Mutating a minibinder against Peptidase E

The target was Peptidase E from a Marinimicrobia bacterium.

Target sequence, possibly a single domain of the protein: MMEKFIIRRFLLMGIIPSLVFAHPFHVSITTFQMNPVSNNIEITLKLFSDDLEDAIHHEGLQPINLGSKNENIKSDSLIFRYLSTHLKILLDQKKYKFNWVGKEIELDITWCYLEIEDVNMFSKGIITNSIFIADYQDQLNISHFYKGKQMETLMHHKDEISGTIFFNEGDNK

Starting binder sequence: MSKRRWRRSLKKYNSNKKDVEEFKEKLLKYLIDMGGDSDSDLAELSESRFDSFEDVDEFLMNFATSLRRRR

Here is the predicted structure of the unmutated complex.
Amino acid sequence: MMEKFIIRRFLLMGIIPSLVFAHPFHVSITTFQMNPVSNNIEITLKLFSDDLEDAIHHEGLQPINLGSKNENIKSDSLIFRYLSTHLKILLDQKKYKFNWVGKEIELDITWCYLEIEDVNMFSKGIITNSIFIADYQDQLNISHFYKGKQMETLMHHKDEISGTIFFNEGDNK
Amino acid sequence: MSKRRWRRSLKKYNSNKKDVEEFKEKLLKYLIDMGGDSDSDLAELSESRFDSFEDVDEFLMNFATSLRRRR
């Protein structure tokens, strides 16, 4: 009676496999750094290599075989196309284009480097980050934005892929 | 251009510790709501102090990596 109820509660909590309890966790991190000397925004993305490979495949792009000796020679352009589709930045209502800089693959993580050139002064930014959201219901995308002394963080997910940052005026150095 | 030079442009900034703690708390709440309440790594996150957003990010990526390797 009461003992069976207590046993049922422990069995539900104690039998839960690590798979169910350790729910697969999908995360990406994107960092924007305003360079006041060059007037460029430097962008670094930390992406799980498996997730990136799967996302490019799911969007009907060519397989890239990240990190293998058989890595597709077009891997950079395919990744850049994917990232340019899923990452958007508006600064004072101006949409900026990304340039591809390069990538590094370290263990499970692919580091991608992008740049925005010749950025005008801005006081408001809207960042849209839908990376992997079409593929995973639990995807969490973190965006950090560094400008002068100001540091802002957004958390993007399937219910809210865009976020707004307000920057102090006159912090151009 | 060297890949090491580009990575170094992401140097750790002096972060306002209140803002870093606020981010950690938002992140912890999100992870608990996803069903991570009893995971020892989430207990570690809750008890840890971080000096920067990069330190929280590194913890998070290591946490996610460990979950992937358990599969």
């Amino acid at each position: 009676m009461m003992e069976k109820f207590i046993i049922r509660r422990f069995l539900l909590m104690g039998i839960i496999p690590s798979l169910v309890f350790a729910h697969p966790f999908h995360v990406s991190i994107t960092t924007f750094q305003m360079n006041p000397v060059s007037n460029n925004i430097e962008i670094t993305l930390k992406l799980f290599s498996d997730d990136l490979e799967d996302a490019i495949h799911h969007e009907g792009l060519q397989p890239i075989n990240l990190g293998s000796k058989n890595e597709n020679i077009k891997s950079d352009s395919l990744i850049f196309r994917y990232l340019s589709t899923h990452l958007k930045i508006l600064l004072d209502q101006k949409k900026y284009k990304f340039n591809w800089v390069g990538k590094e693959i370290e263990l499970d993580i692919t580091w991608c480097y992008l740049e925005i050139e010749d950025v005008n002064m801005f006081s408001k930014g809207i960042i849209t980050n839908s990376i992997f959201i079409a593929d995973y219901q639990d995807q969490l995308n973190i965006s950090h934005f560094y400008k002068g002394k100001q540091m802002e963080t957004l958390m993007h997910h399937k219910d809210e892929i865009s976020g707004t940052i307000f920057f102090n005026e006159g912090d151009n150095k | 251009m060297s890949k090491r030079r580009w990575r170094r442009s992401l140097k750790k900034y002096n972060s306002n510790k209140k803002d870093v703690e606020e981010f950690k708390e938002k992140l912890l709440k999100y992870l608990i709501d996803m069903g991570g309440d009893s995971d020892s790594d989430l207990a570690e996150l809750s008890e840890s102090r971080f000096d920067s957003f990069e330190d929280v990010d590194e913890f998070l990526m290591n946490f996610a990596t460990s979950l992937r390797r358990r599969r």

All structures and binding effects described here were predictions from computer-modelled interfaces, not measurements.

The first design changed Y to V at position 30 and F to L at position 63, and was expected to leave binding about the same. In the binder's second helix, Y30 had packed against target F25, L140 and M155 and hydrogen-bonded to the backbone of D138. Valine kept only L140 and M155. In the fourth helix, leucine took over the packing of F63 against target F25. Smaller nonpolar side chains apparently sufficed, and the starting binder remained the parent.

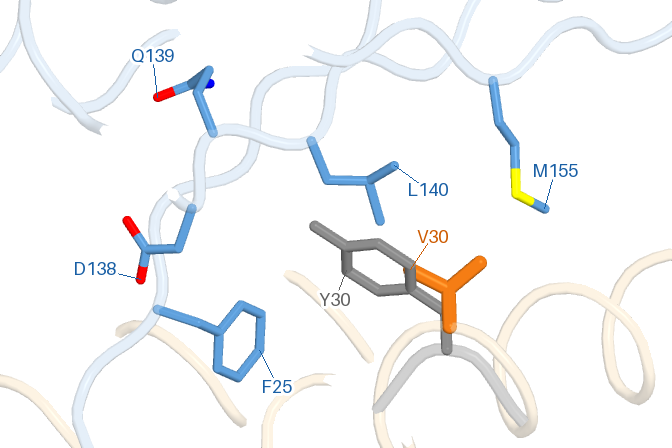
Y to V at binder position 30, with the old side chain in gray, the new one in orange, and target F25, D138, Q139, L140 and M155 in blue. The close-ups each come from a single predicted structure, whose polar contacts are dashed; a bond that most other predictions lack is treated as absent in the text.

The second design combined F to W at position 53 with L to E at position 60, a pair expected to hurt binding severely. Both sat in the fourth helix, where F53 had contacted target H144 and M151, and L60 had rested on target F25 and V27. The mutant could not be placed reliably on the target, so its contacts were unknown. Burying a charge against nonpolar residues is costly, and tryptophan may have been too bulky, but either mutation could have been responsible. Both were discarded.

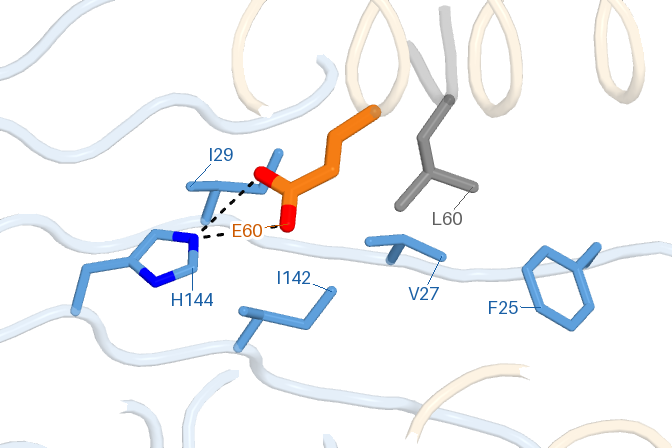
L to E at binder position 60, with target F25, V27, I29, I142 and H144.

Next came R to G at position 7 and L to M at position 60, with little expected effect on binding. R7, in the first helix, had formed salt bridges with target E104 and E106 and packed on W111. Glycine held no lasting contact, while M60 only grazed target V27. The contacts did not explain why these losses were tolerated. The parent was unchanged.

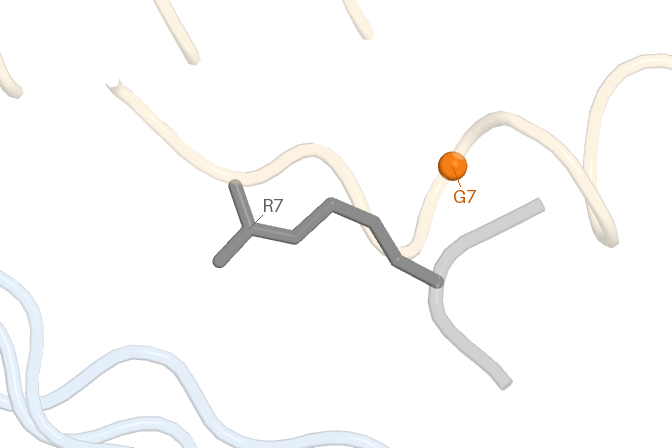
R to G at binder position 7, with the parent overlaid on the new pose and no target residue near enough to draw.

Changing W to R at position 6 and G to F at position 35 was expected to help. W6, in the first helix, had packed against target E42, V101, Y113 and E115. Arginine still lay against E42 and Y113, but added a salt bridge to E115 and hydrogen bonds to the backbone of target I43 and L114. A long, positive hydrogen-bond donor plausibly suited this acidic patch. At the end of the second helix, G35 had hardly reached the target, whereas phenylalanine packed on target H23 and F25. Neither mutation was tested alone, so the credit could not be divided. This design became the parent.

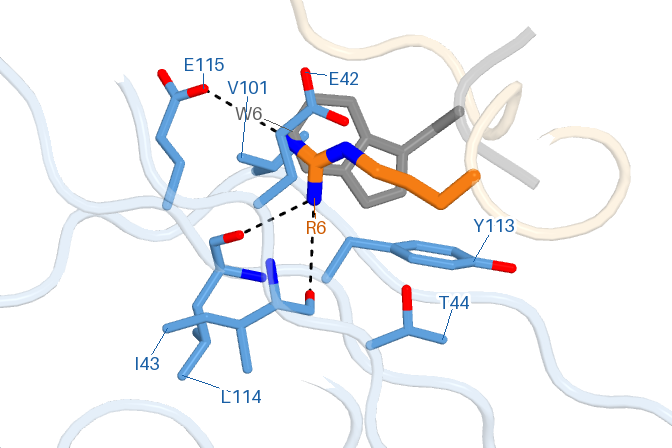
W to R at binder position 6, with target E42, I43, T44, V101, Y113, L114 and E115.

A single mutation in the second helix, F to Y at position 23, was expected to help as well. Both rings packed on target I142, H144 and T153, and the added hydroxyl showed no hydrogen bond to the target, so the local contacts did not explain the gain. Elsewhere, binder K3 met target E104, binder K26 met target M155, and binder Y13 hydrogen-bonded to the backbone of target G148. A subtle adjustment in fit may have been involved. The new parent carried R6, Y23 and F35.

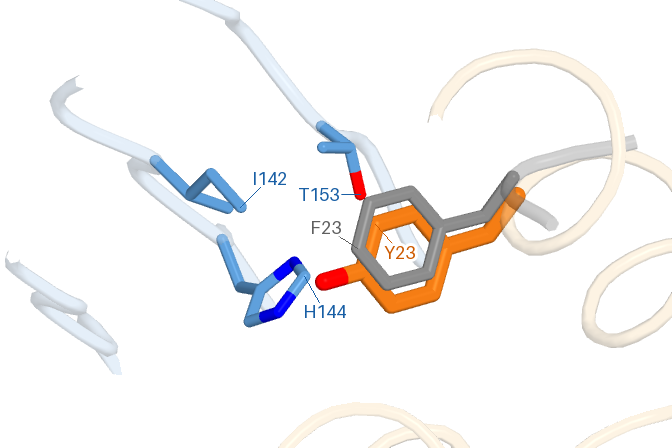
F to Y at binder position 23, with target I142, H144 and T153.

The sixth design made two mutations in the fourth helix, M to L at position 61 and F to S at position 63, and was expected to hurt binding. M61 had reached target I29, K46, F48 and I109, and the shorter, branched leucine lost I109. Serine gave up target F25 and touched F21 instead. The whole binder shifted, and its R6 lost the salt bridge to target E115. Since leucine had been tolerated at position 63, a small polar residue may have provided too little nonpolar surface there, though position 61 could equally have mattered. Neither mutation was kept.

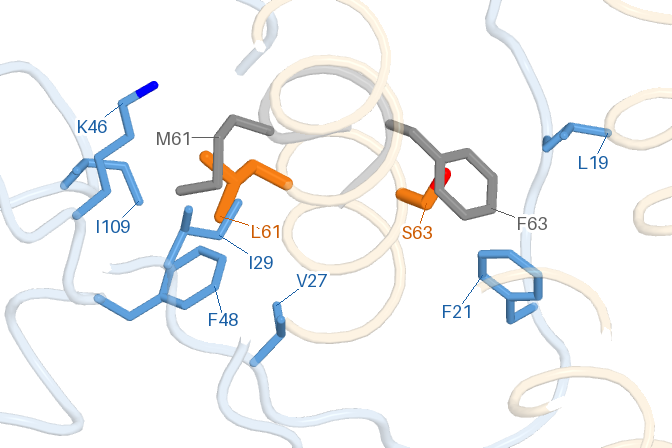
M to L at binder position 61 and F to S at position 63, with target L19, F21, V27, I29, K46, F48 and I109.

With M to K at position 34, in the second helix, no real change in binding was expected. Lysine's hydrocarbon stem preserved methionine's packing on target F25, and its tip formed a salt bridge with target D138. Exposed salt bridges often gain little because both charges already interact well with water, which may have applied here. The parent kept M34.

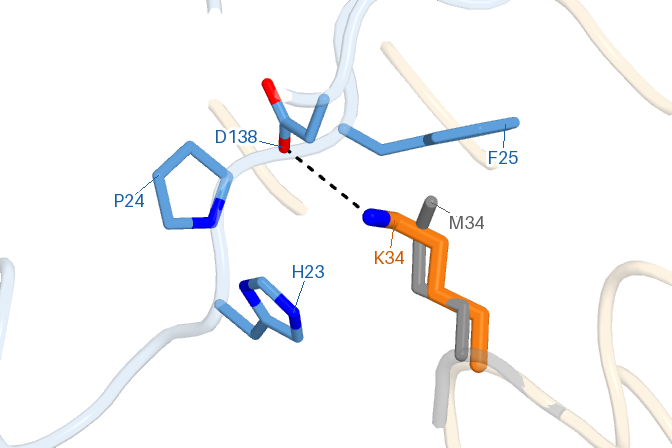
M to K at binder position 34, with target H23, P24, F25 and D138.

The eighth design changed F to V at position 53 and A to V at position 64, and was expected to bind much like the parent. F53 had spanned target H144, Y146 and M151, but valine reached only H144. Further along the fourth helix, V64 added target V27 to alanine's contacts with F25 and F48. The binder shifted and lost the salt bridge from its R6 to target E115. Gains and losses may have cancelled, and the design was set aside.

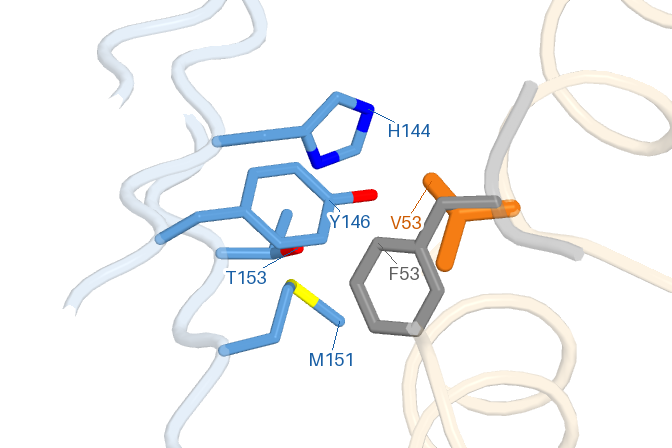
F to V at binder position 53, with target H144, Y146, M151 and T153.

Near the start of the first helix, K to L at position 3 was expected neither to help nor to hurt. Leucine packed on target E104 and Y113 just as lysine had, suggesting that the positive charge contributed little despite the nearby glutamate. K3 stayed.

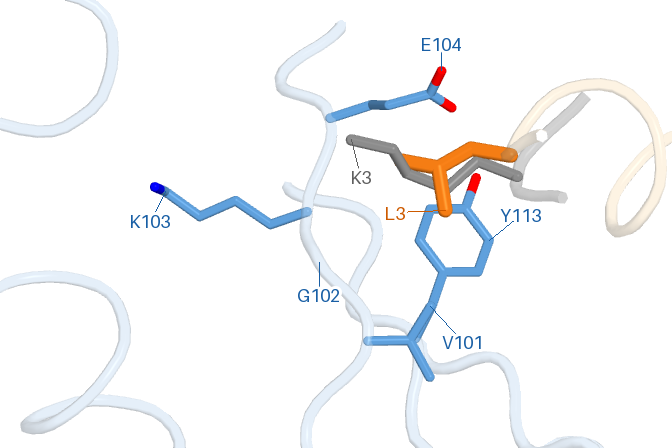
K to L at binder position 3, with target V101, G102, K103, E104 and Y113.

At the binder's C-terminus, R to I at position 71 left expected binding essentially unchanged. Arginine had only brushed target A22 and P24, while isoleucine packed on P24. A small contact at a probably mobile chain end may have been worth little, and it was not adopted.

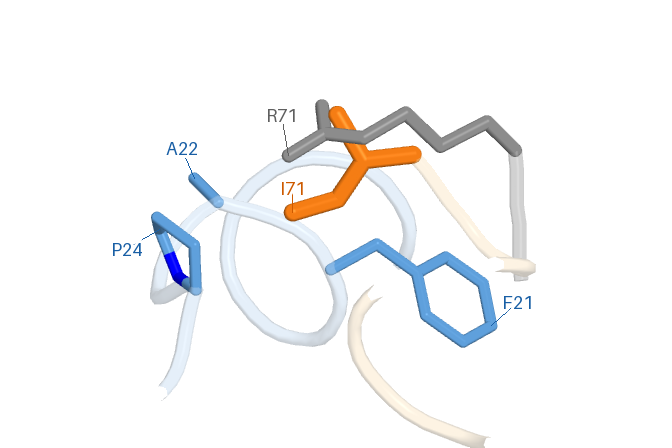
R to I at binder position 71, with target F21, A22 and P24.

Another design changed K to N at position 3 and was expected to make little difference. Asparagine also lay against target E104 and Y113. Charged, nonpolar and neutral polar residues had now fared alike, pointing to an undemanding position. The parent was retained.

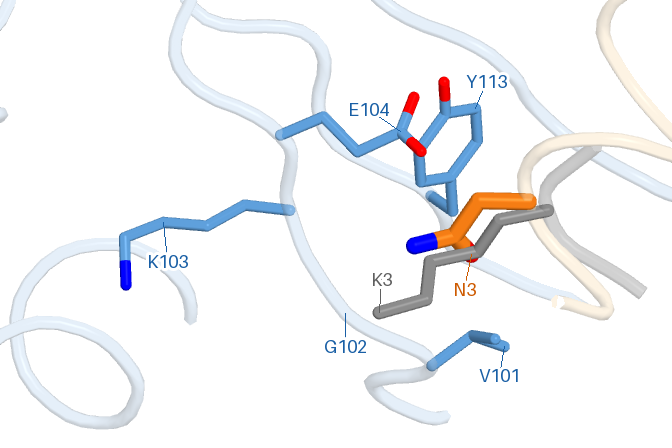
K to N at binder position 3, with target V101, G102, K103, E104 and Y113.

Pairing L to I at position 10 with D to Q at position 19 was expected to be roughly neutral. L10, in the first helix, had packed on target T31, T44 and Y146. Isoleucine, which branches closer to the backbone, made no consistent contact. In the second helix, D19 had made none either, but the longer glutamine hydrogen-bonded to the backbone of target M151. Binder R6 also lost its salt bridge to target E115. Whether the new bond offset the losses was unclear, and neither mutation was carried forward.

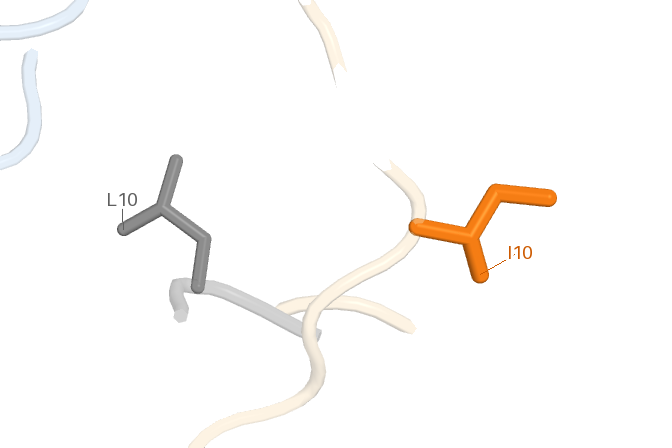
L to I at binder position 10, with the parent overlaid on the new pose and no target residue near enough to draw.

The next design combined D to Q at position 19 with S to E at position 40, again with no appreciable effect expected. Q19 hydrogen-bonded to the backbone of target M151 and also packed against that residue. Position 40, in the third helix, had no stable target contact before or after. Binder Y13 lost its bond to target G148, so the design may simply have traded one hydrogen bond for another. The parent stood.

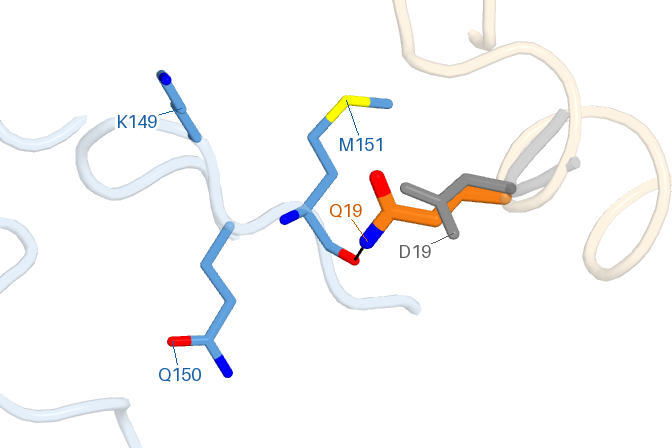
D to Q at binder position 19, with target K149, Q150 and M151.

On its own, L to R at position 31 was expected to hurt. Leucine, in the second helix, had packed on target F25. Arginine still touched that ring, and added packing on target H23 and hydrogen bonds to the backbone of H23 and P24. Those bonds may not have repaid the cost of placing a charge among the nonpolar residues around F25. Binder K3 and R6 also lost contacts, but the same losses had occurred in neutral designs and so were a weak explanation. L31 was kept.

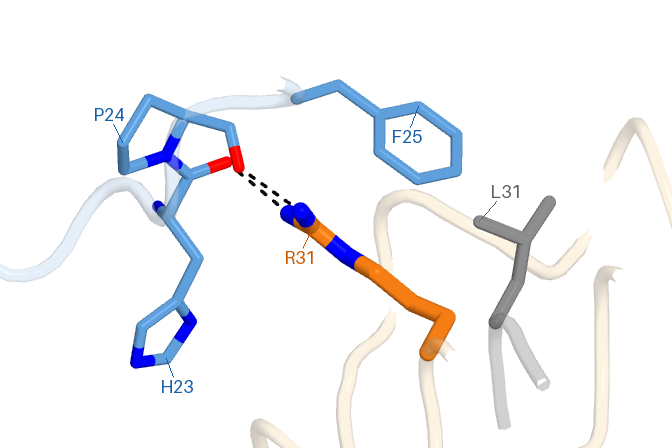
L to R at binder position 31, with target H23, P24 and F25.

For K to P at position 3 together with Y to A at position 13, binding was expected to hold steady. Proline kept the contacts with target E104 and Y113, and is often tolerated near the start of a helix. In the following loop, Y13 had packed on target Q33, Y146 and M151 and bonded to the backbone of G148, while alanine retained only Y146. The large ring appeared dispensable in this combination, but the design did not replace the parent.

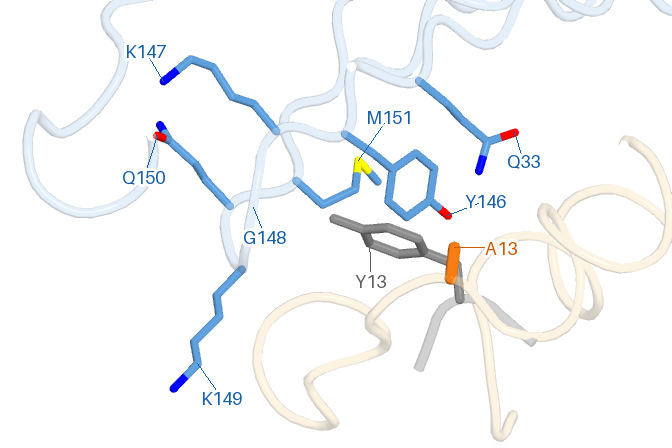
Y to A at binder position 13, with target Q33, Y146, K147, G148, K149, Q150 and M151.

Changing K to R at position 26 and T to R at position 65 was expected to leave binding near the parent's level. In the second helix, R26 preserved lysine's hydrogen bond to the backbone of target T153 but lost the packing on M155. In the fourth, T65 had only skimmed target F48 and D108, whereas arginine packed on both and formed a salt bridge with D108. Binder R6 and Y13 lost hydrogen bonds to target I43 and G148, respectively, perhaps offsetting that gain. Neither mutation was kept.

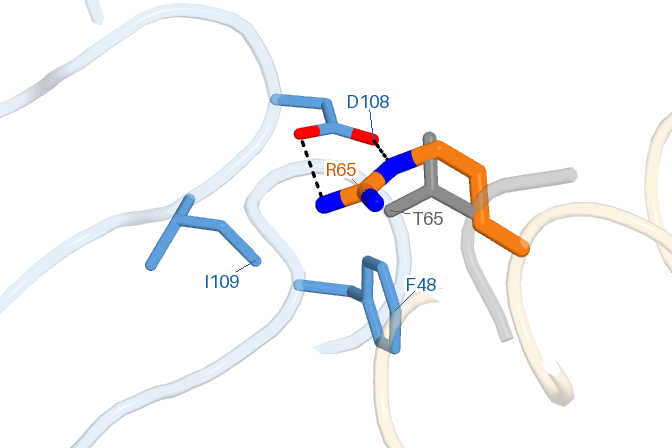
T to R at binder position 65, with target F48, D108 and I109.

The best design overall was therefore the fifth, which had a confidently modelled interface and was expected to bind better than the starting binder. It carried W to R at position 6, F to Y at position 23 and G to F at position 35.

Final binder sequence: MSKRRRRRSLKKYNSNKKDVEEYKEKLLKYLIDMFGDSDSDLAELSESRFDSFEDVDEFLMNFATSLRRRR

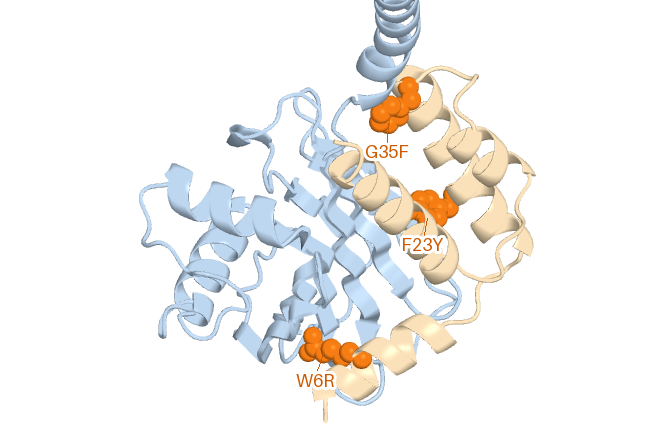
The final complex, with the target in pale blue, the binder in pale orange, and side chains that differ from the start as orange spheres.

The predictions favored a nonpolar cluster around target F25, supplied by binder L31, M34, F35, L60, F63 and A64, with binder M61 extending it toward target I29, F48 and I109. They preferred tyrosine to phenylalanine at binder position 23, against target I142, H144 and T153. Arginine at binder position 6, facing target E115, was favored jointly with phenylalanine at position 35. Binder R7, R68 and R69 met other acidic target residues, although R7 appeared replaceable and the latter two were never varied. Binder positions 3, 13, 30 and 71 seemed tolerant, and new salt bridges from positions 34 and 65 brought no clear predicted gain.

The predictions argued against arginine at binder position 31, against W53 combined with E60, and against L61 combined with S63. Each put a charged or polar residue in place of a nonpolar one touching target F25. Lysine was tolerated at position 34, where it could reach target D138, but otherwise the predictions favored keeping the binder nonpolar around that ring.